Side-chain changes in a minibinder against a Prevotella YhcR domain protein

The target was the endonuclease YhcR N-terminal domain-containing protein from an unclassified Prevotella.

Target sequence: MKTIKPLLLALTALIAACEKISIPDDGRQPQTEKTDDYDWKETFDIDSTEQRCLTVSEAIETDIGTVITVRGYIVGSTRRNMRNAKFRPPFDGKSAIILSDLKLTECEGFYMDELLPVCINDFTQHQDRLNLVDNPQLFERQITITGMKAIYLGQPGIKPLIWHDLTE

Starting binder sequence: SKREFSEEEINLIVEGAKEDLDEAKEAGDEEAIYLTKKQIGQAILFMQNELGYDVAELVKLIAKLV

The predicted pose of the binder on its target:
């Protein structure tokens, strides 16, 4: 099927508007540089490994409301709050996974401010694929995720999760 | 500073994402639905990183589509 997707049409209209308003406000020129190299096919076929991946510690320090890509280990799950977190099987929370820069075997334990809770139930495909109750084999696997930095479960976290890639 | 979407631009993007998801769901293909969500995520990243938009409100609206 070679029908043009409605989202792609919307994005095309947005790009055209940006080319008419390509005056940078603060000395940045993202529209001009990106517009010059822009290819609709290349943009959506770009190797996702070239996106900037933050560590968990960098993600924790990122401004709320920014969509970021983070790479870390799936070290646990929780239900309702971080005090209920489980860092060893069996797991009992399906709504959140917890990311860390280190596996438990690489540290003397987890401090709460080094953990990144990730909400996985905003897009149900993520919940089915990522919850540690049904997918215990993911425990301690490295994952790359894209989502919005938010306050989640009372601390810096990711909500919603938009996309994930399990490269191991 | 980040660029702001107009209300018309937000509506166009949200409606486009909804139509793409609805088409994938009508096909009944779970892989098509997953890939459509990936494409929506890539579009959001593009608007933020390449076009300089503040995408926070857009992301919240899109998350309600599922």
């Amino acid at each position: 099927m070679k029908t043009i997707k409605p989202l792609l049409l919307a994005l095309t209209a947005l790009i055209a508007a940006c080319e008419k308003i390509s005056i940078p406000d603060d000395g940045r020129q993202p529209q001009t540089e990106k517009t010059d190299d822009y290819d609709w096919k290349e943009t959506f076929d770009i190797d996702s490994t070239e996106q900037r991946c933050l560590t968990v510690s960098e993600a924790i320090e990122t401004d709320i409301g920014t969509v970021i890509t983070v790479r870390g280990y799936i070290v646990g799950s929780t239900r309702r709050n971080m005090r209920n977190a489980k860092f060893r099987p069996p797991f009992d929370g399906k709504s959140a996974i917890i990311l860390s820069d280190l596996k438990l075997t690489e540290c003397e334990g987890f401090y709460m401010d080094e953990l990144l809770p990730v909400c996985i139930n905003d897009f149900t495909q993520h919940q089915d694929r990522l919850n540690l109750v049904d997918n215990p084999q993911l425990f301690e696997r490295q994952i790359t995720i894209t989502g919005m930095k938010a306050i989640y479960l009372g601390q810096p976290g990711i909500k919603p999760l938009i996309w994930h890639d399990l490269t191991e | 500073s980040k660029r702001e979407f107009s209300e018309e631009e937000i509506n166009l993007i949200v409606e486009g994402a909804k139509e793409d998801l609805d088409e994938a769901k009508e096909a009944g293909d779970e892989e098509a639905i997953y890939l459509t969500k990936k494409q929506i995520g890539q579009a959001i990243l593009f608007m933020q990183n390449e076009l300089g938009y503040d995408v926070a409100e857009l992301v919240k609206l899109i998350a309600k589509l599922v």

All structures and outcomes described here were predicted by computation, and none was checked by experiment.

The first trial made the change G41A in the binder's second helix, and predicted binding improved greatly. Glycine had only grazed target I162, whereas alanine rested against target T146 and W163. The added methyl group probably filled a small gap, and it may also have steadied the helix, since alanine favors that conformation more than glycine does. The change was kept.

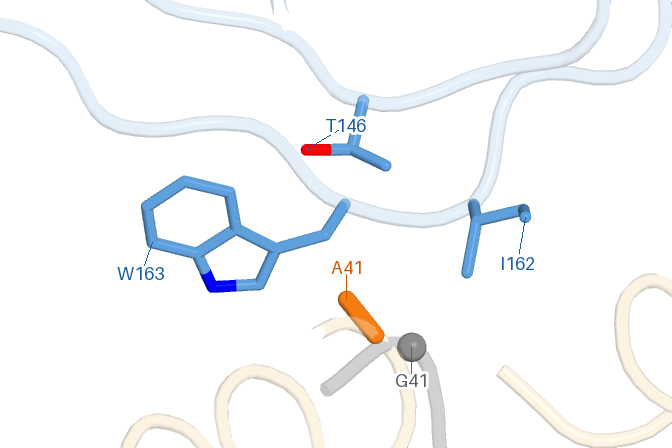
G41A beside target T146, I162 and W163, with the old side chain in gray, the new one in orange and target residues in blue. Dashes in these pictures mark polar contacts in a single prediction; the text goes by what most predictions agree on, which may be fewer bonds.

The second trial combined D20G in the first helix with Q48E in the second. Computed binding went down sharply, and both were discarded. Binder D20 had lain against target K5, while binder Q48 had touched target V67 and hydrogen-bonded to its backbone. The variant could not be placed reliably on the target. Glycine may have loosened the helix, and glutamate lacks the hydrogen-bond donor of glutamine, but neither change was tested alone.

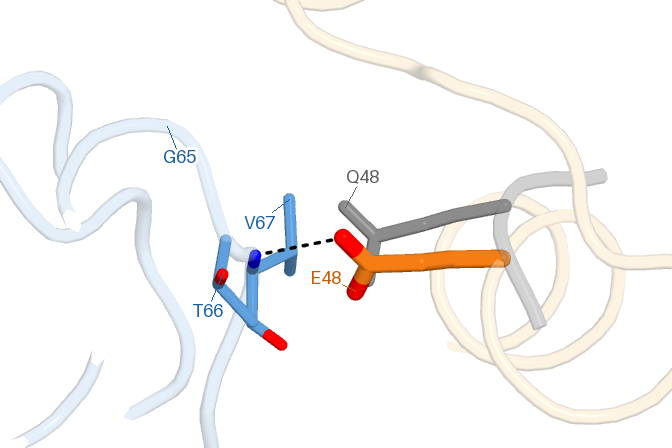
Q48E beside target G65, T66 and V67.

A43Q, in the second helix, greatly reduced predicted binding and was dropped. Alanine had sat against target L11 and W40, and no dependable binding arrangement emerged with glutamine. A longer, polar side chain was probably hard to accommodate in this hydrophobic spot.

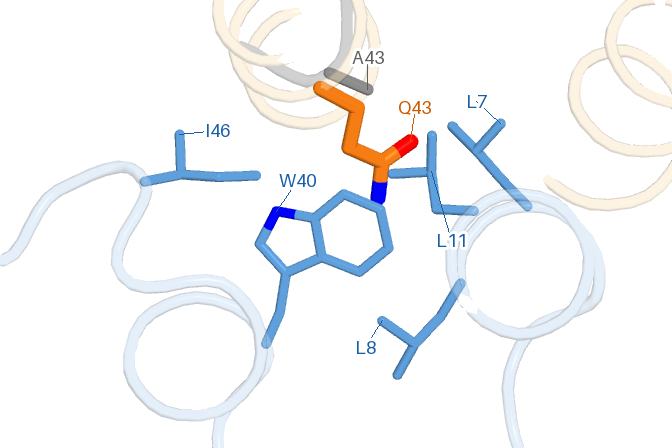
A43Q laid onto the earlier design's pose, near target L7, L11 and W40.

With Y34S, also in the second helix, computed binding went down, so tyrosine stayed. It had contacted target W163 and D165 and formed a hydrogen bond to the latter. Serine scarcely reached W163, and binder A41 lost its contact with that residue too. In this version of the binder, the large ring seemed to help seat the helix.

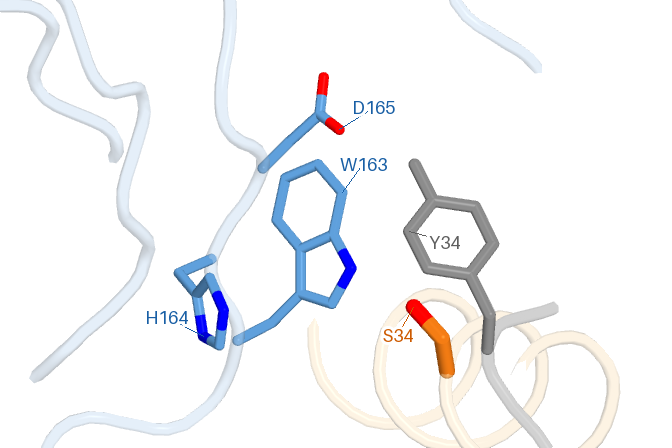
Y34S beside target W163, H164 and D165.

The fifth trial, L12M in the first helix, left predicted binding essentially unchanged. Methionine preserved leucine's contact with target A10 and also reached target A13, suggesting that either hydrophobic side chain could cover this patch. Leucine was retained.

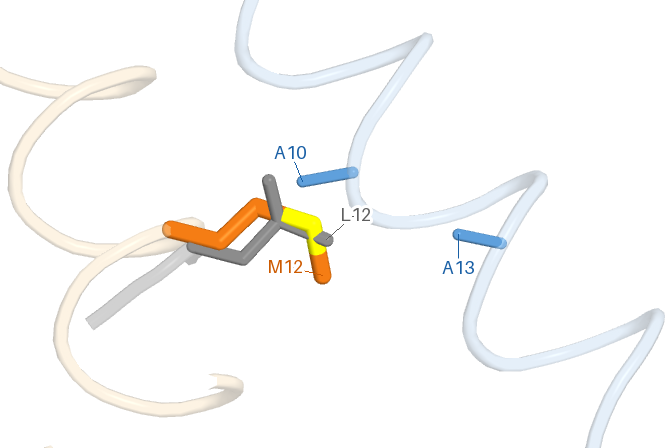
L12M beside target A10 and A13.

Next came K37H in the second helix, and computed binding went up. Lysine had hydrogen-bonded to target Q125, whereas histidine packed against it. Nearby, binder I33 gained contact with Q125, and binder Y34 met target R129 and H164 while losing its hydrogen bond to target D165. The compact polar ring may have fitted this surface better than a flexible charged chain. K37H joined G41A in the best design so far.

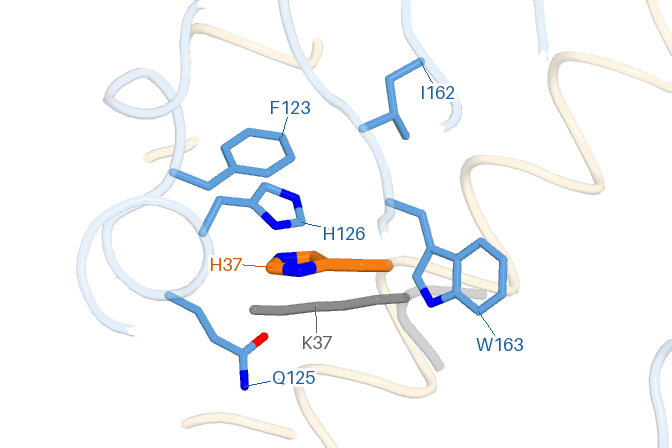
K37H among target F123, Q125, H126, I162 and W163.

V66M, at the binder's C-terminus, made little difference to predicted binding and was not adopted. Both side chains touched target F123, and methionine extended to target I162 as well. The extra hydrophobic contact may have been offset by the cost of ordering a flexible side chain at the end of the binder.

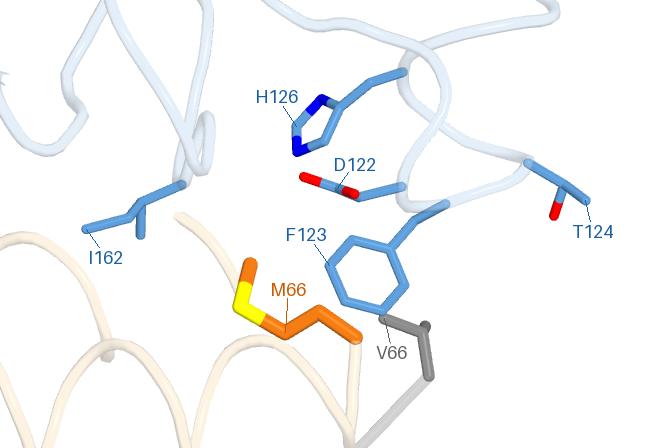
V66M near target D122, F123, T124 and I162.

The eighth trial introduced L51F late in the second helix. Predicted binding was reduced, and leucine stayed. Leucine had contacted target L14, C18 and K20, while phenylalanine lay against target I15 instead. The hydrogen bond from binder Q39 to target K5 also disappeared. Since both side chains are hydrophobic, the size and shape of the ring were the likelier problem.

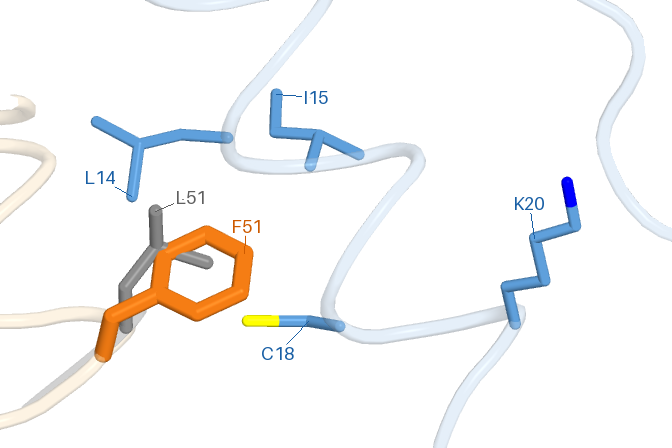
L51F near target L14, I15, C18 and K20.

When F46Y in the second helix was paired with V66Q at the C-terminus, predicted binding improved. Phenylalanine had touched target I15, and tyrosine reached target L11 and F44 in addition. Glutamine maintained valine's contact with target F123, added target D122 and hydrogen-bonded to target T124. Broader aromatic packing and a polar partner for the target loop were both plausible contributors, but the trial could not separate them. Both changes were carried forward.

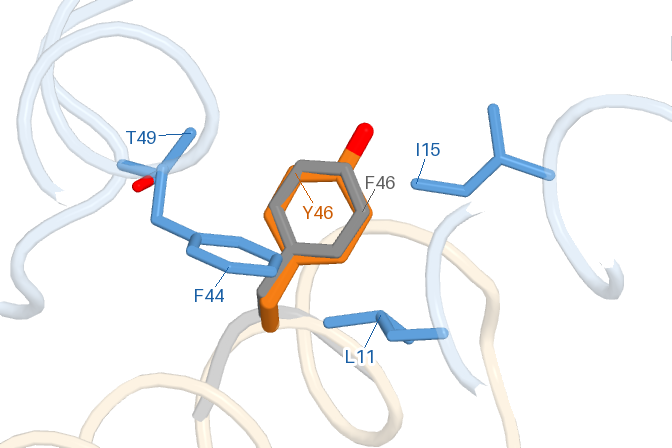
F46Y near target L11, I15, F44 and T49.

Computed binding held about level with G16A in the first helix. Alanine settled against target P6 and L7, which glycine had only brushed, and binder D20 gained a hydrogen bond to the backbone of L7. The contacts did not explain why this brought no benefit, and the change was set aside.

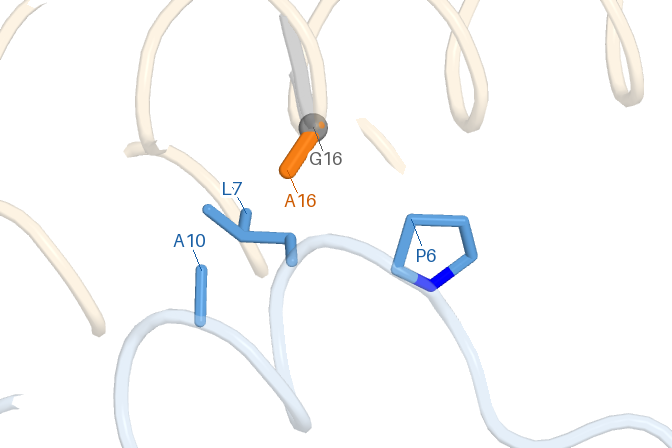
G16A beside target P6, L7 and A10.

The eleventh trial, E30D near the start of the second helix, left predicted binding about the same. Both acids merely skimmed target Q125 and R129, as might be expected at the rim of an interface. Neighboring binder E31 gained a salt bridge to R129, but such pairs often contribute little where water competes for the charges. Glutamate remained.

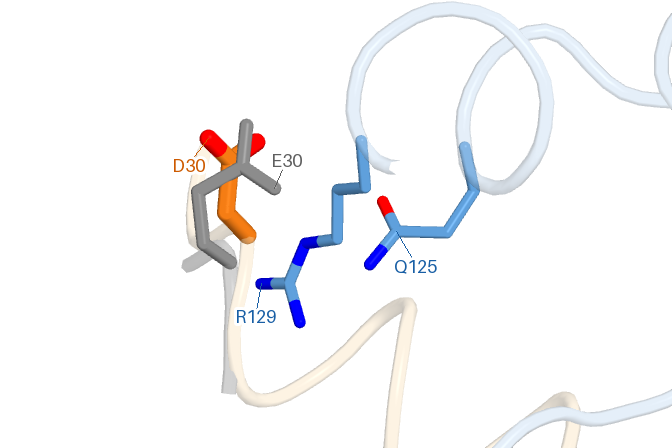
E30D beside target Q125 and R129.

Y34S was then tried on the best design so far, and predicted binding was essentially unchanged. Here tyrosine had packed against target R129 and W163, with hydrogen bonds to W163 and the backbone of target H164. Serine made only glancing contacts, although binder D20 and A43 picked up target L7 and W40, respectively. The contacts did not clearly explain the tolerance. The changes accepted since the fourth trial may have made the binder less dependent on this tyrosine, which was nevertheless retained.

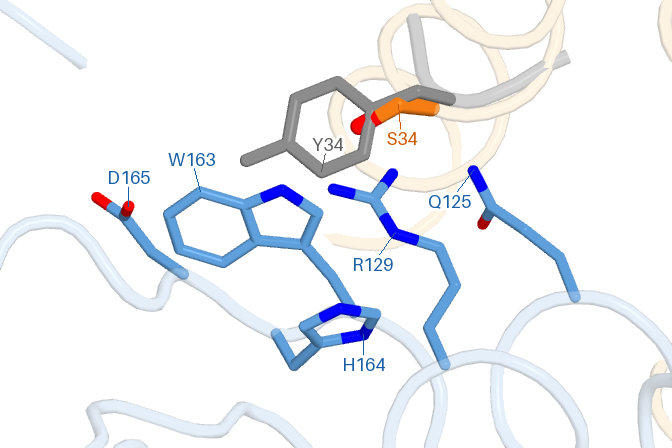
Y34S near target Q125, R129, W163 and H164.

In the third helix, V59T had no appreciable effect on computed binding and was not kept. Threonine held valine's contacts with target M148, P160 and I162 and added target V67. The two side chains have similar branched shapes, which probably preserved the fit despite the new hydroxyl group.

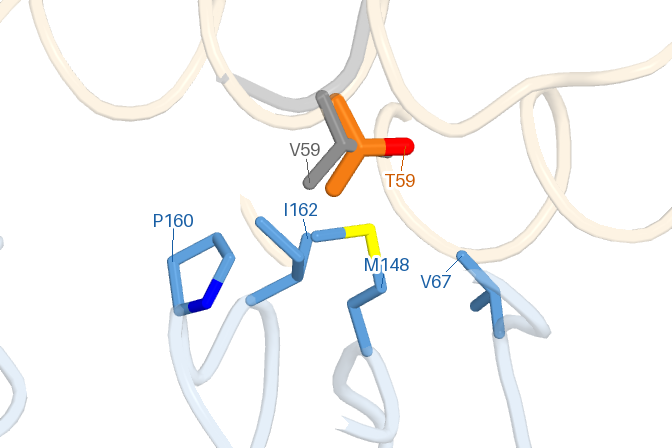
V59T among target V67, M148, P160 and I162.

The fourteenth trial combined Y34H with the third-helix change A63E. Predicted binding was greatly reduced, and the pair was rejected. The binder shifted, with histidine lying against target C53 and T69, away from tyrosine's former partners. Alanine had touched target P160, whereas glutamate hydrogen-bonded to target H126 and H164 and formed a salt bridge with target R129. Binder I33, H37 and K38 all lost contacts. A charge in a snug nonpolar site may have displaced the binder, though the histidine could also have been responsible.

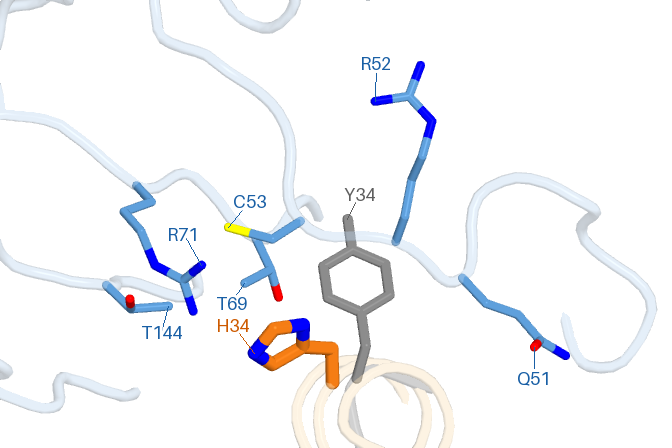
Y34H near target C53, T69 and R71, with the old binder laid onto the new pose.

E30D together with E50K, at opposite ends of the second helix, left computed binding much as it was. This time aspartate formed a salt bridge with target R129, and its backbone hydrogen-bonded to target Q125, where glutamate had hardly reached either. Binder position 50 had no consistent target partner with either charge. Added polar contacts at the rim again appeared to count for little, and neither change was adopted.

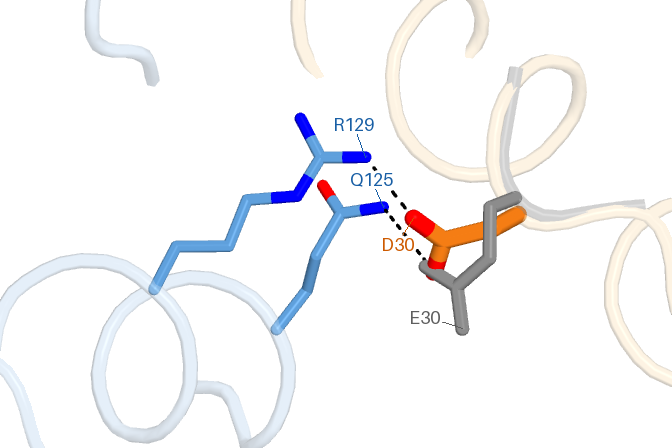
E30D with target Q125 and R129.

After M47P, within the second helix, computed binding went down steeply. Methionine had rested against target L11 and L14, while proline made no lasting contact. The binder moved, and its I40 and I44 parted from target L7 and V67, respectively. Proline cannot donate a backbone hydrogen bond, so it probably distorted the helix besides removing hydrophobic packing. Methionine was retained.

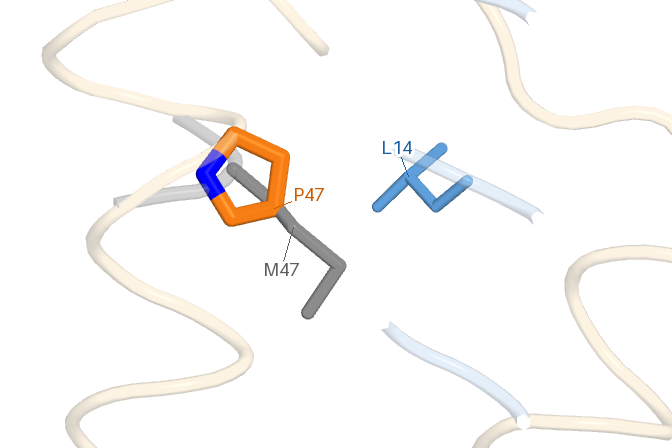
M47P near target L14, with the old binder laid onto the new pose.

The seventeenth trial, H37V, reduced predicted binding and was not carried forward. Histidine had lain against target F123 and Q125, but valine met target T146 and W163 as the binder changed position. Binder I33 lost target Q125, and binder Y34 lost its hydrogen bond to the backbone of target H164. A short, branched nonpolar side chain seemed a poor substitute for the ring on this partly polar surface.

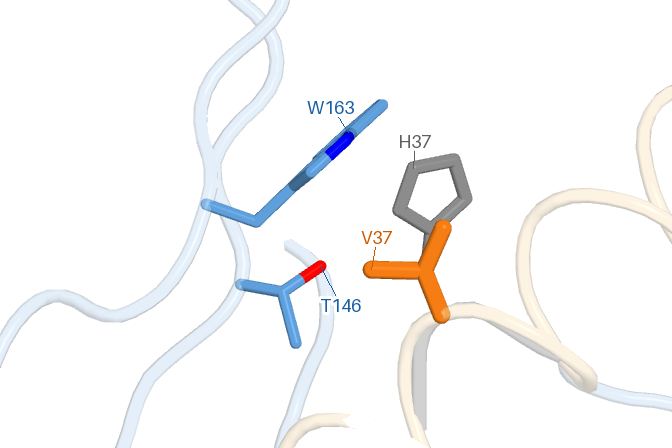
H37V near target T146 and W163, with the old binder laid onto the new pose.

The best design overall carried G41A, K37H, F46Y and V66Q. Its predicted binding was greatly improved over the start, and its interface was modelled with confidence.

Final binder sequence: SKREFSEEEINLIVEGAKEDLDEAKEAGDEEAIYLTHKQIAQAILYMQNELGYDVAELVKLIAKLQ

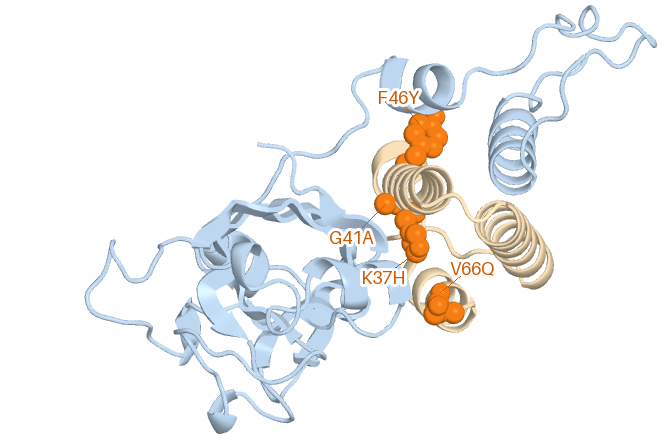
The whole final complex, with the target in pale blue, the binder in pale orange and the side chains that differ from the start as orange spheres.

The predictions favored a binder whose second helix carried most of the interface. The clearest preferences were alanine over glycine at binder position 41, against target T146, I162 and W163, and histidine over lysine or valine at 37, against target F123 and Q125. Facing the target's hydrophobic N-terminal helix, they favored a small alanine at binder position 43, methionine at 47 and leucine at 51. Tyrosine at 46 and a hydrogen-bonding glutamine at 66 were favored as a pair. Binder Q48 supplied a hydrogen bond to the backbone of target V67, while the value of binder Y34 depended on the surrounding sequence.

Binder positions 12, 16, 30, 50 and 59 tolerated the changes tried, but extra contacts alone did not raise predicted binding. The changes to avoid, according to the predictions, were proline within the second helix, a long polar side chain at 43, a bulky ring at 51, valine at 37, and the combinations of D20G with Q48E and Y34H with A63E.